# Designing a minibinder against ZapB

The surface in question on the bacterial cell division protein ZapB is long and almost entirely helical. It begins as a polar, charged stretch and continues into one rich in leucine, isoleucine and valine, with more charges scattered among them. The binder is an 84-residue minibinder with three helices. Nothing here is measured: structures and effects alike are computed predictions.

Target sequence: MADLSIIVSEIELKLRKLIDEKNQLAVENKRLAEANKALDEENLALRRSAGELQDKINKSTIVNALDNEGELEEGRKLIQELVREIDRCVSILNSKE

Starting binder sequence: SEKRAIRIEIILLLLKQVRQLLEIIAVPAAGPSEKNKKLLKALSKEFLDTAKELRKVVAKSDSDDDPRILNAIDKSEAAVKKAN

Predicted complex (target, then binder):
């Protein structure tokens, strides 16, 4: 007869432990999701900064080339590349209709 | 000259923005996430703004390449607006 009361108490203790574990995992899951989001934002910001630095380097190289009569070819290559990349972008966008 | 340098700077910026757009749109198997939708919209706005600036600079120039650039810009503006 007393065994039933003990069994019920043990079940209640185990359920409380399981609820605590669930709550701890939910908190950790939320923390990891927030950290993942923050890392994605930082990754994007770093890629933008790297691109800006590369553009500054390319601009300096091309501007210096344009100041020399024999190096106008660099400007033409840049324009050709811009048109080519735009055409790729347009093609993909139109195919996704 | 100063006008050539400004034109080159805008072309470089536009090239960067197109490459950023390509990174987002080139993955056909992945469904759009809310993050990618917002990013596409922001990058499209930046691209359209930069294209407007290039039109202003090109309108003041007599370069042989201007018709090719303007045509590509027209196509891209139409496609970008349609995708948003």

Each design is compared with the baseline, the best design up to that point. The first baseline is the starting binder, which the prediction cannot place on the target with confidence.

## Binder helices 1 and 3

The first design makes the change K16E, reversing a charge on binder helix 1, where the lysine has no reliable contacts to describe. It is predicted to impair binding. The binding mode stays uncertain, so no particular interaction can be blamed.

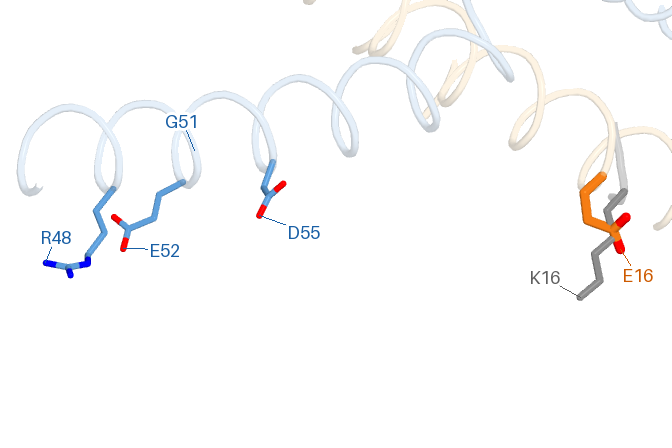
K16E near target R48, G51, E52 and D55, with the old side chain gray, the new one orange and target residues blue. These views use one predicted model apiece and draw its polar contacts as dashes; the description keeps to bonds found in a majority of the models.

A72S and K75R, both on binder helix 3, add a hydroxyl and exchange one basic side chain for another. Neither original residue has a known partner. The pair underperforms in silico and leaves the binder without a dependable placement, so the cause is unclear.

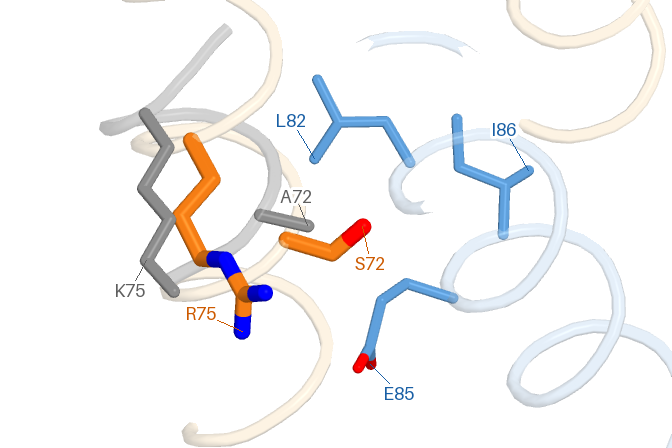
A72S and K75R near target L82, E85 and I86, with the old binder laid onto the new pose.

K16M and K82A remove positive charges from binder helices 1 and 3, again at positions with no established contacts. Predicted affinity decreases. The complex is still too uncertain to show which change matters.

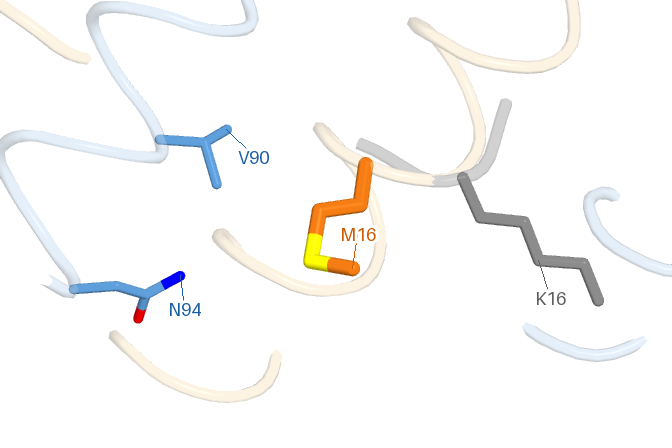
K16M with target V90 and N94, the old binder laid onto the new pose.

E9W and A72W put tryptophans on the same helices, replacing an acid and a small residue whose partners are unknown. The predicted effect is negative. The added aromatic surface does not settle the binder on the target, and there are no trustworthy contacts to explain the decline.

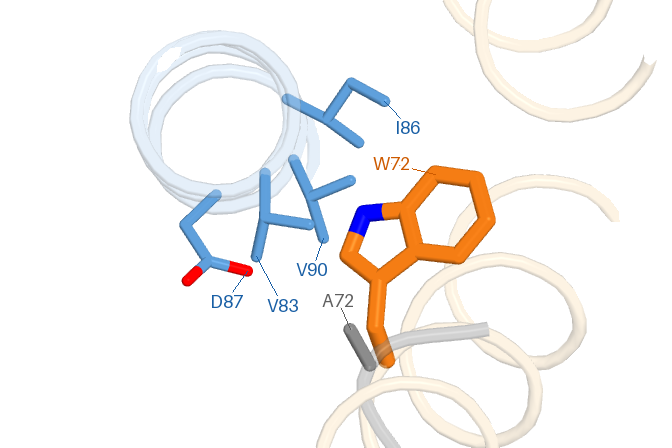
A72W near target V83, I86, D87 and V90.

## The end of helix 1 and the face of helix 2

P28V replaces a proline, also without a defined partner, at the end of binder helix 1. It is predicted to improve binding greatly and becomes the baseline. The binder now has a confident placement, with V28 resting against target K96. That contact seems too modest to account for the gain. Proline lacks the amide hydrogen needed for helical hydrogen bonding, so valine probably lets the end of the helix form more regularly and lie along the target.

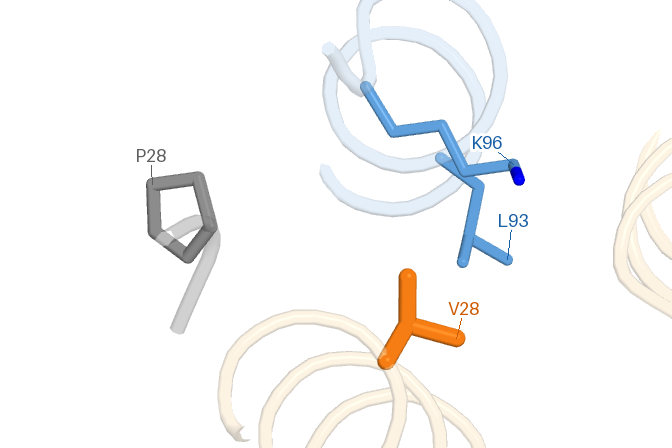
P28V beside target L93 and K96, with the old binder laid onto the new pose.

A42P changes an alanine in binder helix 2 that only grazes target R48. Predicted affinity decreases sharply, and the confident placement is lost. Since the alanine contributes little directly, the likely cause is that proline distorts the helix and displaces neighboring side chains. The change is not kept.

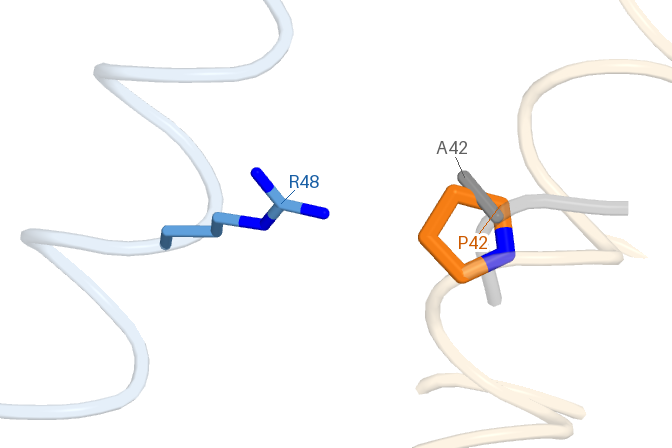
A42P near target R48, with the variant laid onto the earlier design's pose.

## Binder positions facing the target's acidic residues

The next design combines L22K and K35T. Binder L22, on helix 1, lies against target C89, while binder K35, on helix 2, packs against target D40 and forms a salt bridge with it. The design outperforms the baseline in silico, and both changes are carried forward.

K22 keeps the C89 contact and adds packing and a salt bridge with target E85, while T35 hydrogen-bonds to D40. Elsewhere, binder R19 meets target G51, and binder D65 gains a hydrogen bond to target Q80. Lysine plausibly suits position 22 because its carbon chain can pack like leucine while its tip reaches the acid, though neither change is tested alone.

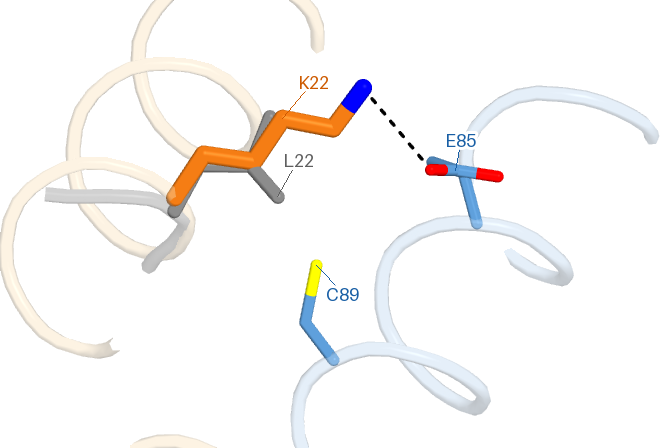
L22K beside target E85 and C89.

K16R and T35R introduce arginines where binder K16 packs and pairs with target D55, and binder T35 hydrogen-bonds to target D40. Predicted affinity increases, making this the new baseline.

R16 retains the D55 salt bridge. R35 packs against D40, restores the salt bridge there and hydrogen-bonds to target N36. Binder E23 and K82 also gain salt bridges, to target R47 and E97 respectively, although binder R4, R7 and V18 lose some packing. Arginine's broad charged group can serve several polar partners, which may help here, but the gain belongs to the pair.

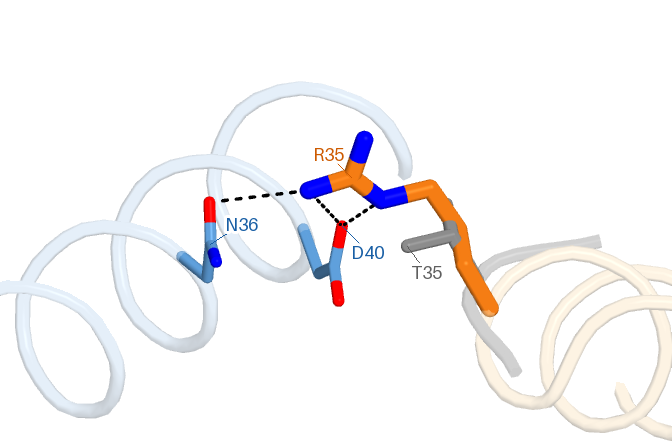
T35R beside target N36 and D40.

## The hydrophobic face of helix 1

I8V trims a carbon from a binder residue that sits against target I62. The predicted effect is neutral, and the baseline stands. Valine still reaches I62, which probably explains the tolerance. Binder R7 picks up target I79, while binder K82 loses its hold on target E97.

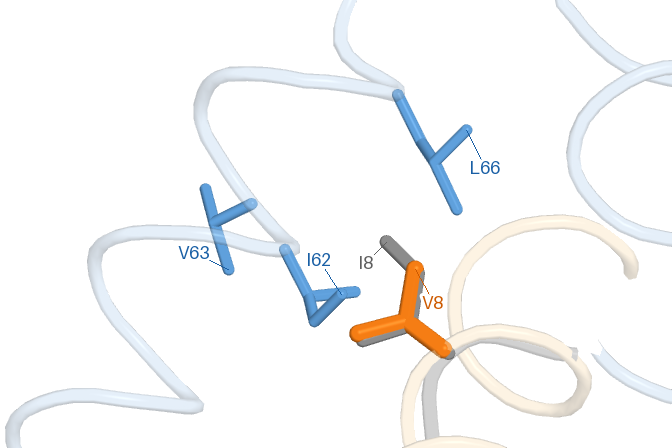
I8V near target I62, V63 and L66.

L14V and R16K shorten binder L14, which contacts target I79 and L82, and restore lysine in place of the arginine paired with target D55. The design is predicted to impair binding. K16 keeps the salt bridge, but V14 reaches only L82. Binder I8 and I10 also lose contact with target I62 and I79 respectively. Looser hydrophobic packing is a reasonable explanation, although the lysine may share the responsibility.

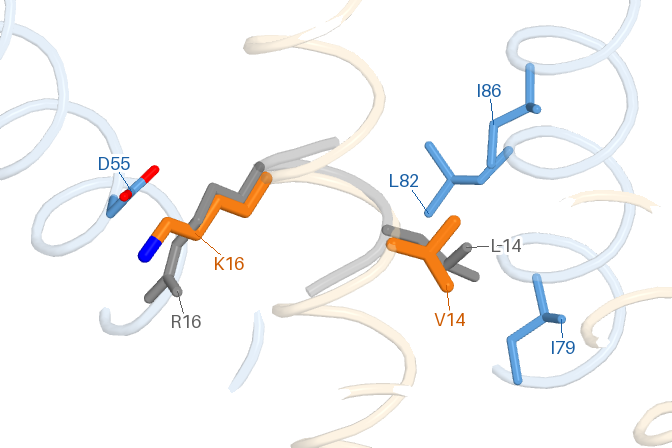
L14V and R16K with target D55, I79, L82 and I86.

L14Y and L15F enlarge adjacent binder leucines. L14 contacts target I79 and L82, and L15 contacts target N58, I62 and L82. The pair underperforms in silico. Y14 gives up I79 and spreads over target L82, V83 and I86, while F15 adds target L78 to the leucine's partners. Binder I11 loses target G75, and the hydrogen bond from binder D65 to target Q80 disappears. The rings may shift the helix from its close fit, so touching more residues need not help.

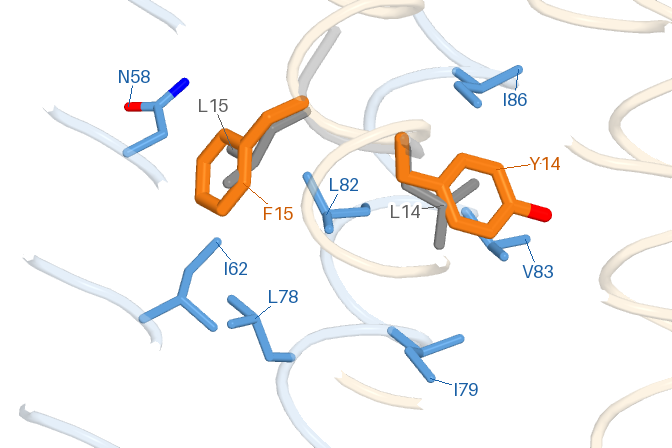
L14Y and L15F among target N58, I62, L78, I79, L82, V83 and I86.

V18F comes with D65G on helix 3. Binder V18 rests on target E85, and binder D65 has a salt bridge to target R76 and a hydrogen bond to Q80. Predicted affinity is essentially unchanged, and neither change is kept. F18 extends to target C89, G65 has no lasting contact, and binder K22 loses its salt bridge to E85. Added packing may offset the polar losses, or these contacts may simply matter little.

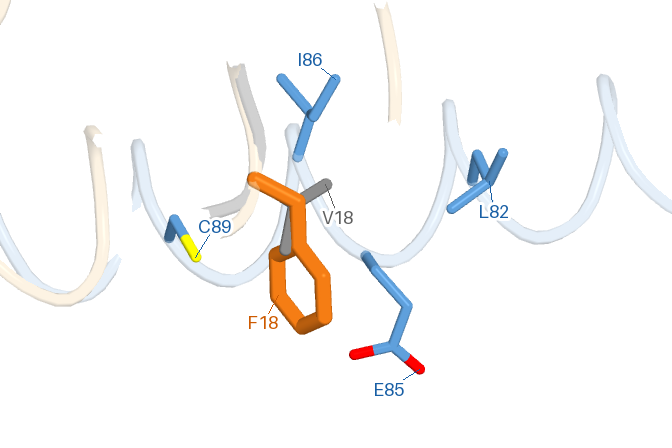
V18F near target L82, E85, I86 and C89.

## The target's polar stretch

E23M and R35M replace charged binder residues with methionine. E23 pairs with target R47, while R35 hydrogen-bonds to target N36 and packs and pairs with D40. The predicted effect is negative. M23 just brushes R47, and M35 keeps only the packing on D40. Binder L39 and A42 also lose contact with target R47 and L44 respectively. Methionine has reach but no charge, and the two changes together probably loosen this end of the interface.

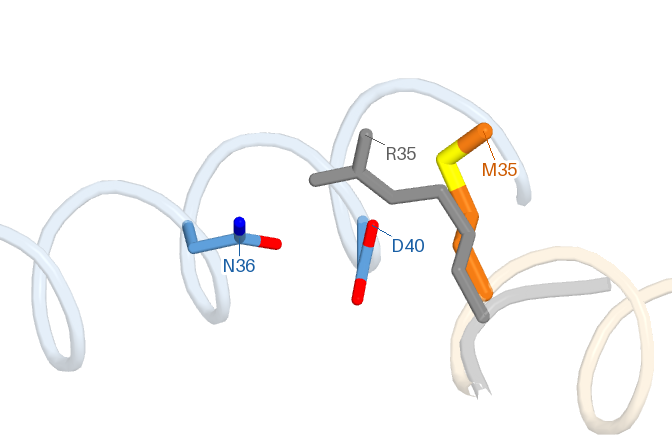
R35M beside target N36 and D40.

L12F and L39I alter binder L12, which lies against target N58, K59 and I62, and binder L39, which lies against target R47. Predicted affinity decreases. F12 touches target D55 and K59 but leaves N58 and I62, and I39 moves from R47 to target L44. Binder K82 also loses its salt bridge to target E97. Both replacements remain hydrophobic, which suggests that shape matters at one or both positions.

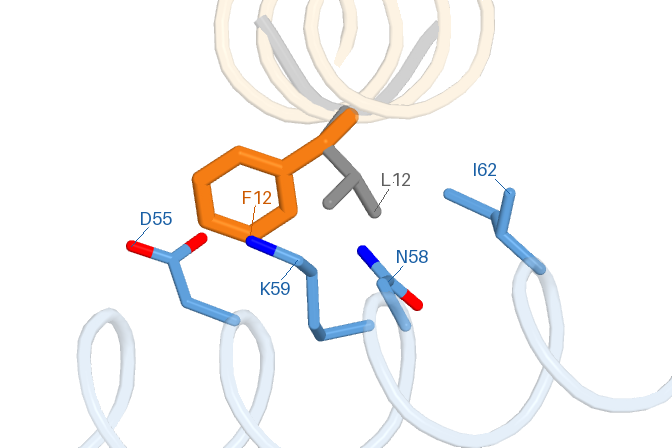
L12F near target D55, N58, K59 and I62.

L39E alone puts an acid in place of the binder leucine packed against target R47. It is predicted to impair binding. E39 forms a salt bridge with R47, but the packing there is gone, as are the contacts of binder A42 with target L44 and binder R19 with target Q54. An arginine offers a nonpolar stem as well as a charge, and covering that stem appears to be worth more from this position.

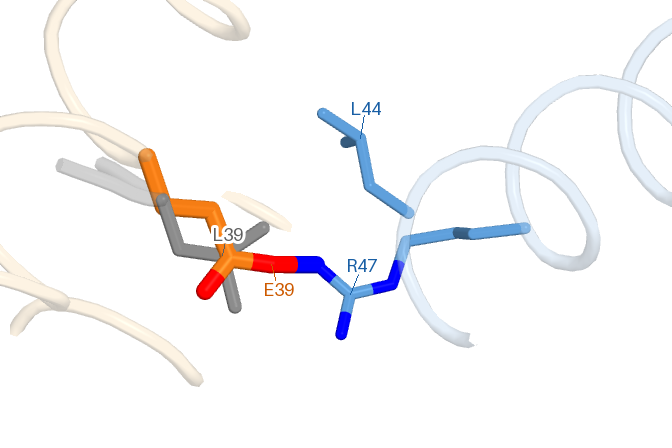
L39E beside target L44 and R47.

## Contacts toward the ends of the interface

K22R and R35K swap the basic residue types at two binder positions. K22 pairs with target E85 and packs on C89, while R35 engages target N36 and D40. The design performs about as well as the baseline in silico and is not adopted. R22 keeps the E85 salt bridge but leaves C89, and K35 only packs against D40. Unless the changes compensate for each other, the exact polar contacts of R35 seem dispensable.

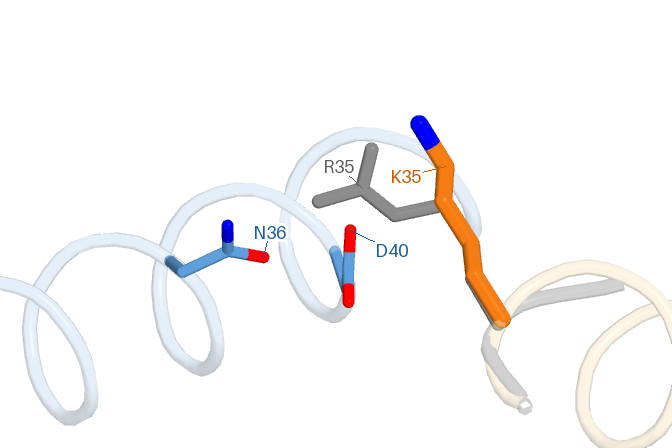
R35K beside target N36 and D40.

A29D changes a binder alanine at the end of helix 1 that makes only glancing contact with target K96. Predicted binding holds level, so the alanine stays. D29 does form a salt bridge with K96. At this edge, the attraction probably does little more than repay the cost of separating the charges from water.

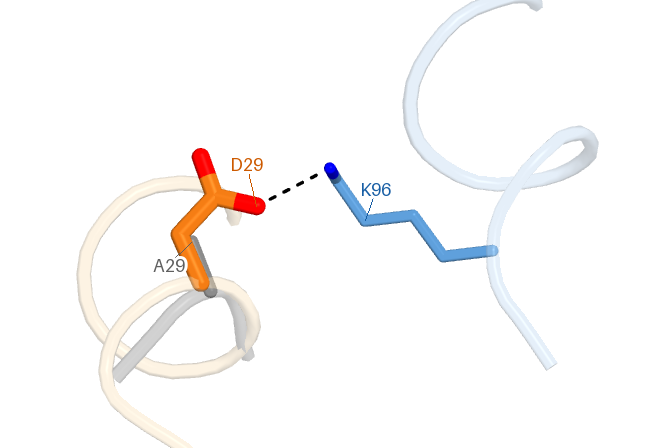
A29D beside target K96.

R4K and R16H replace two arginines on binder helix 1. R4 hydrogen-bonds to the backbone of target L66, and R16 pairs with target D55. The predicted effect is strongly negative.

K4 trades the backbone hydrogen bond for packing on L66 and a salt bridge to target D67. H16, shorter and mostly uncharged at neutral pH, packs against D55 and hydrogen-bonds to it without a salt bridge. Binder I8 shifts from target I62 to V63, and binder R19 leaves target Q54. Losing either arginine's interaction could unseat the helix, and this design cannot separate the two.

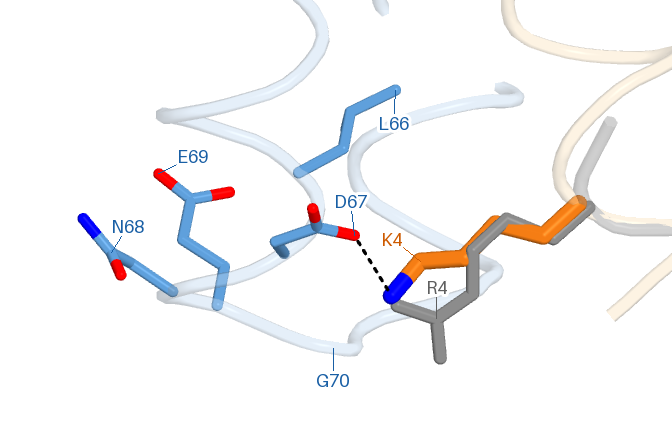
R4K near target L66, D67, N68, E69 and G70.

## What ZapB asks of a binder

The best design overall is the baseline formed by K16R and T35R. Relative to the start it carries K16R, L22K, P28V and K35R. It far outperforms the starting binder in silico, and its predicted interface is confident.

Final binder sequence: SEKRAIRIEIILLLLRQVRQLKEIIAVVAAGPSERNKKLLKALSKEFLDTAKELRKVVAKSDSDDDPRILNAIDKSEAAVKKAN

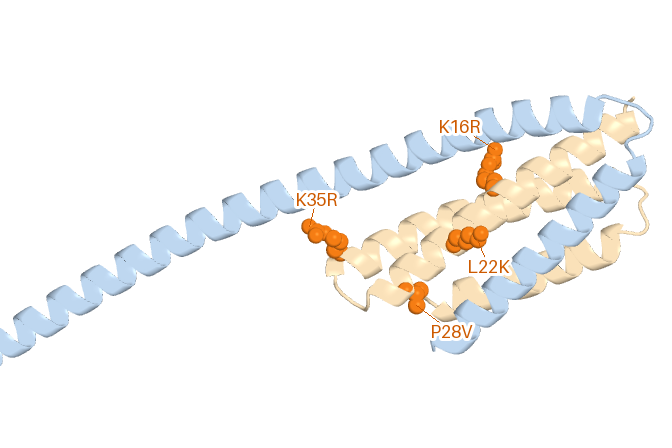
The final complex, with the target pale blue, the binder pale orange and side chains that differ from the start shown as orange spheres.

The predictions favor a long helix 1 with an aliphatic face. Binder I8, I10, I11, L12, L14 and L15 cover the patch around target I62, L78, I79 and L82, and binder L21, I24 and I25 continue over target I86, C89, I92 and L93. Valine is tolerated at binder position 8, but leucine remains the best-supported choice at 12, 14 and 15. Designs with aromatic rings there, or valine at 14, fare worse, always alongside another change.

Around that core, the predictions favor long basic side chains at binder positions 16, 22 and 35, facing target D55, E85 and D40. Arginine at binder position 4, against the backbone of target L66, is worth keeping. Target R47 is best served by glutamate at binder position 23 and leucine at 39.

The clearest things to avoid are prolines at binder positions 28 and 42, where single changes have large predicted effects. A new salt bridge is not enough in itself: it brings no predicted gain at binder position 29, and comes with a predicted loss at 39, where it replaces leucine packing.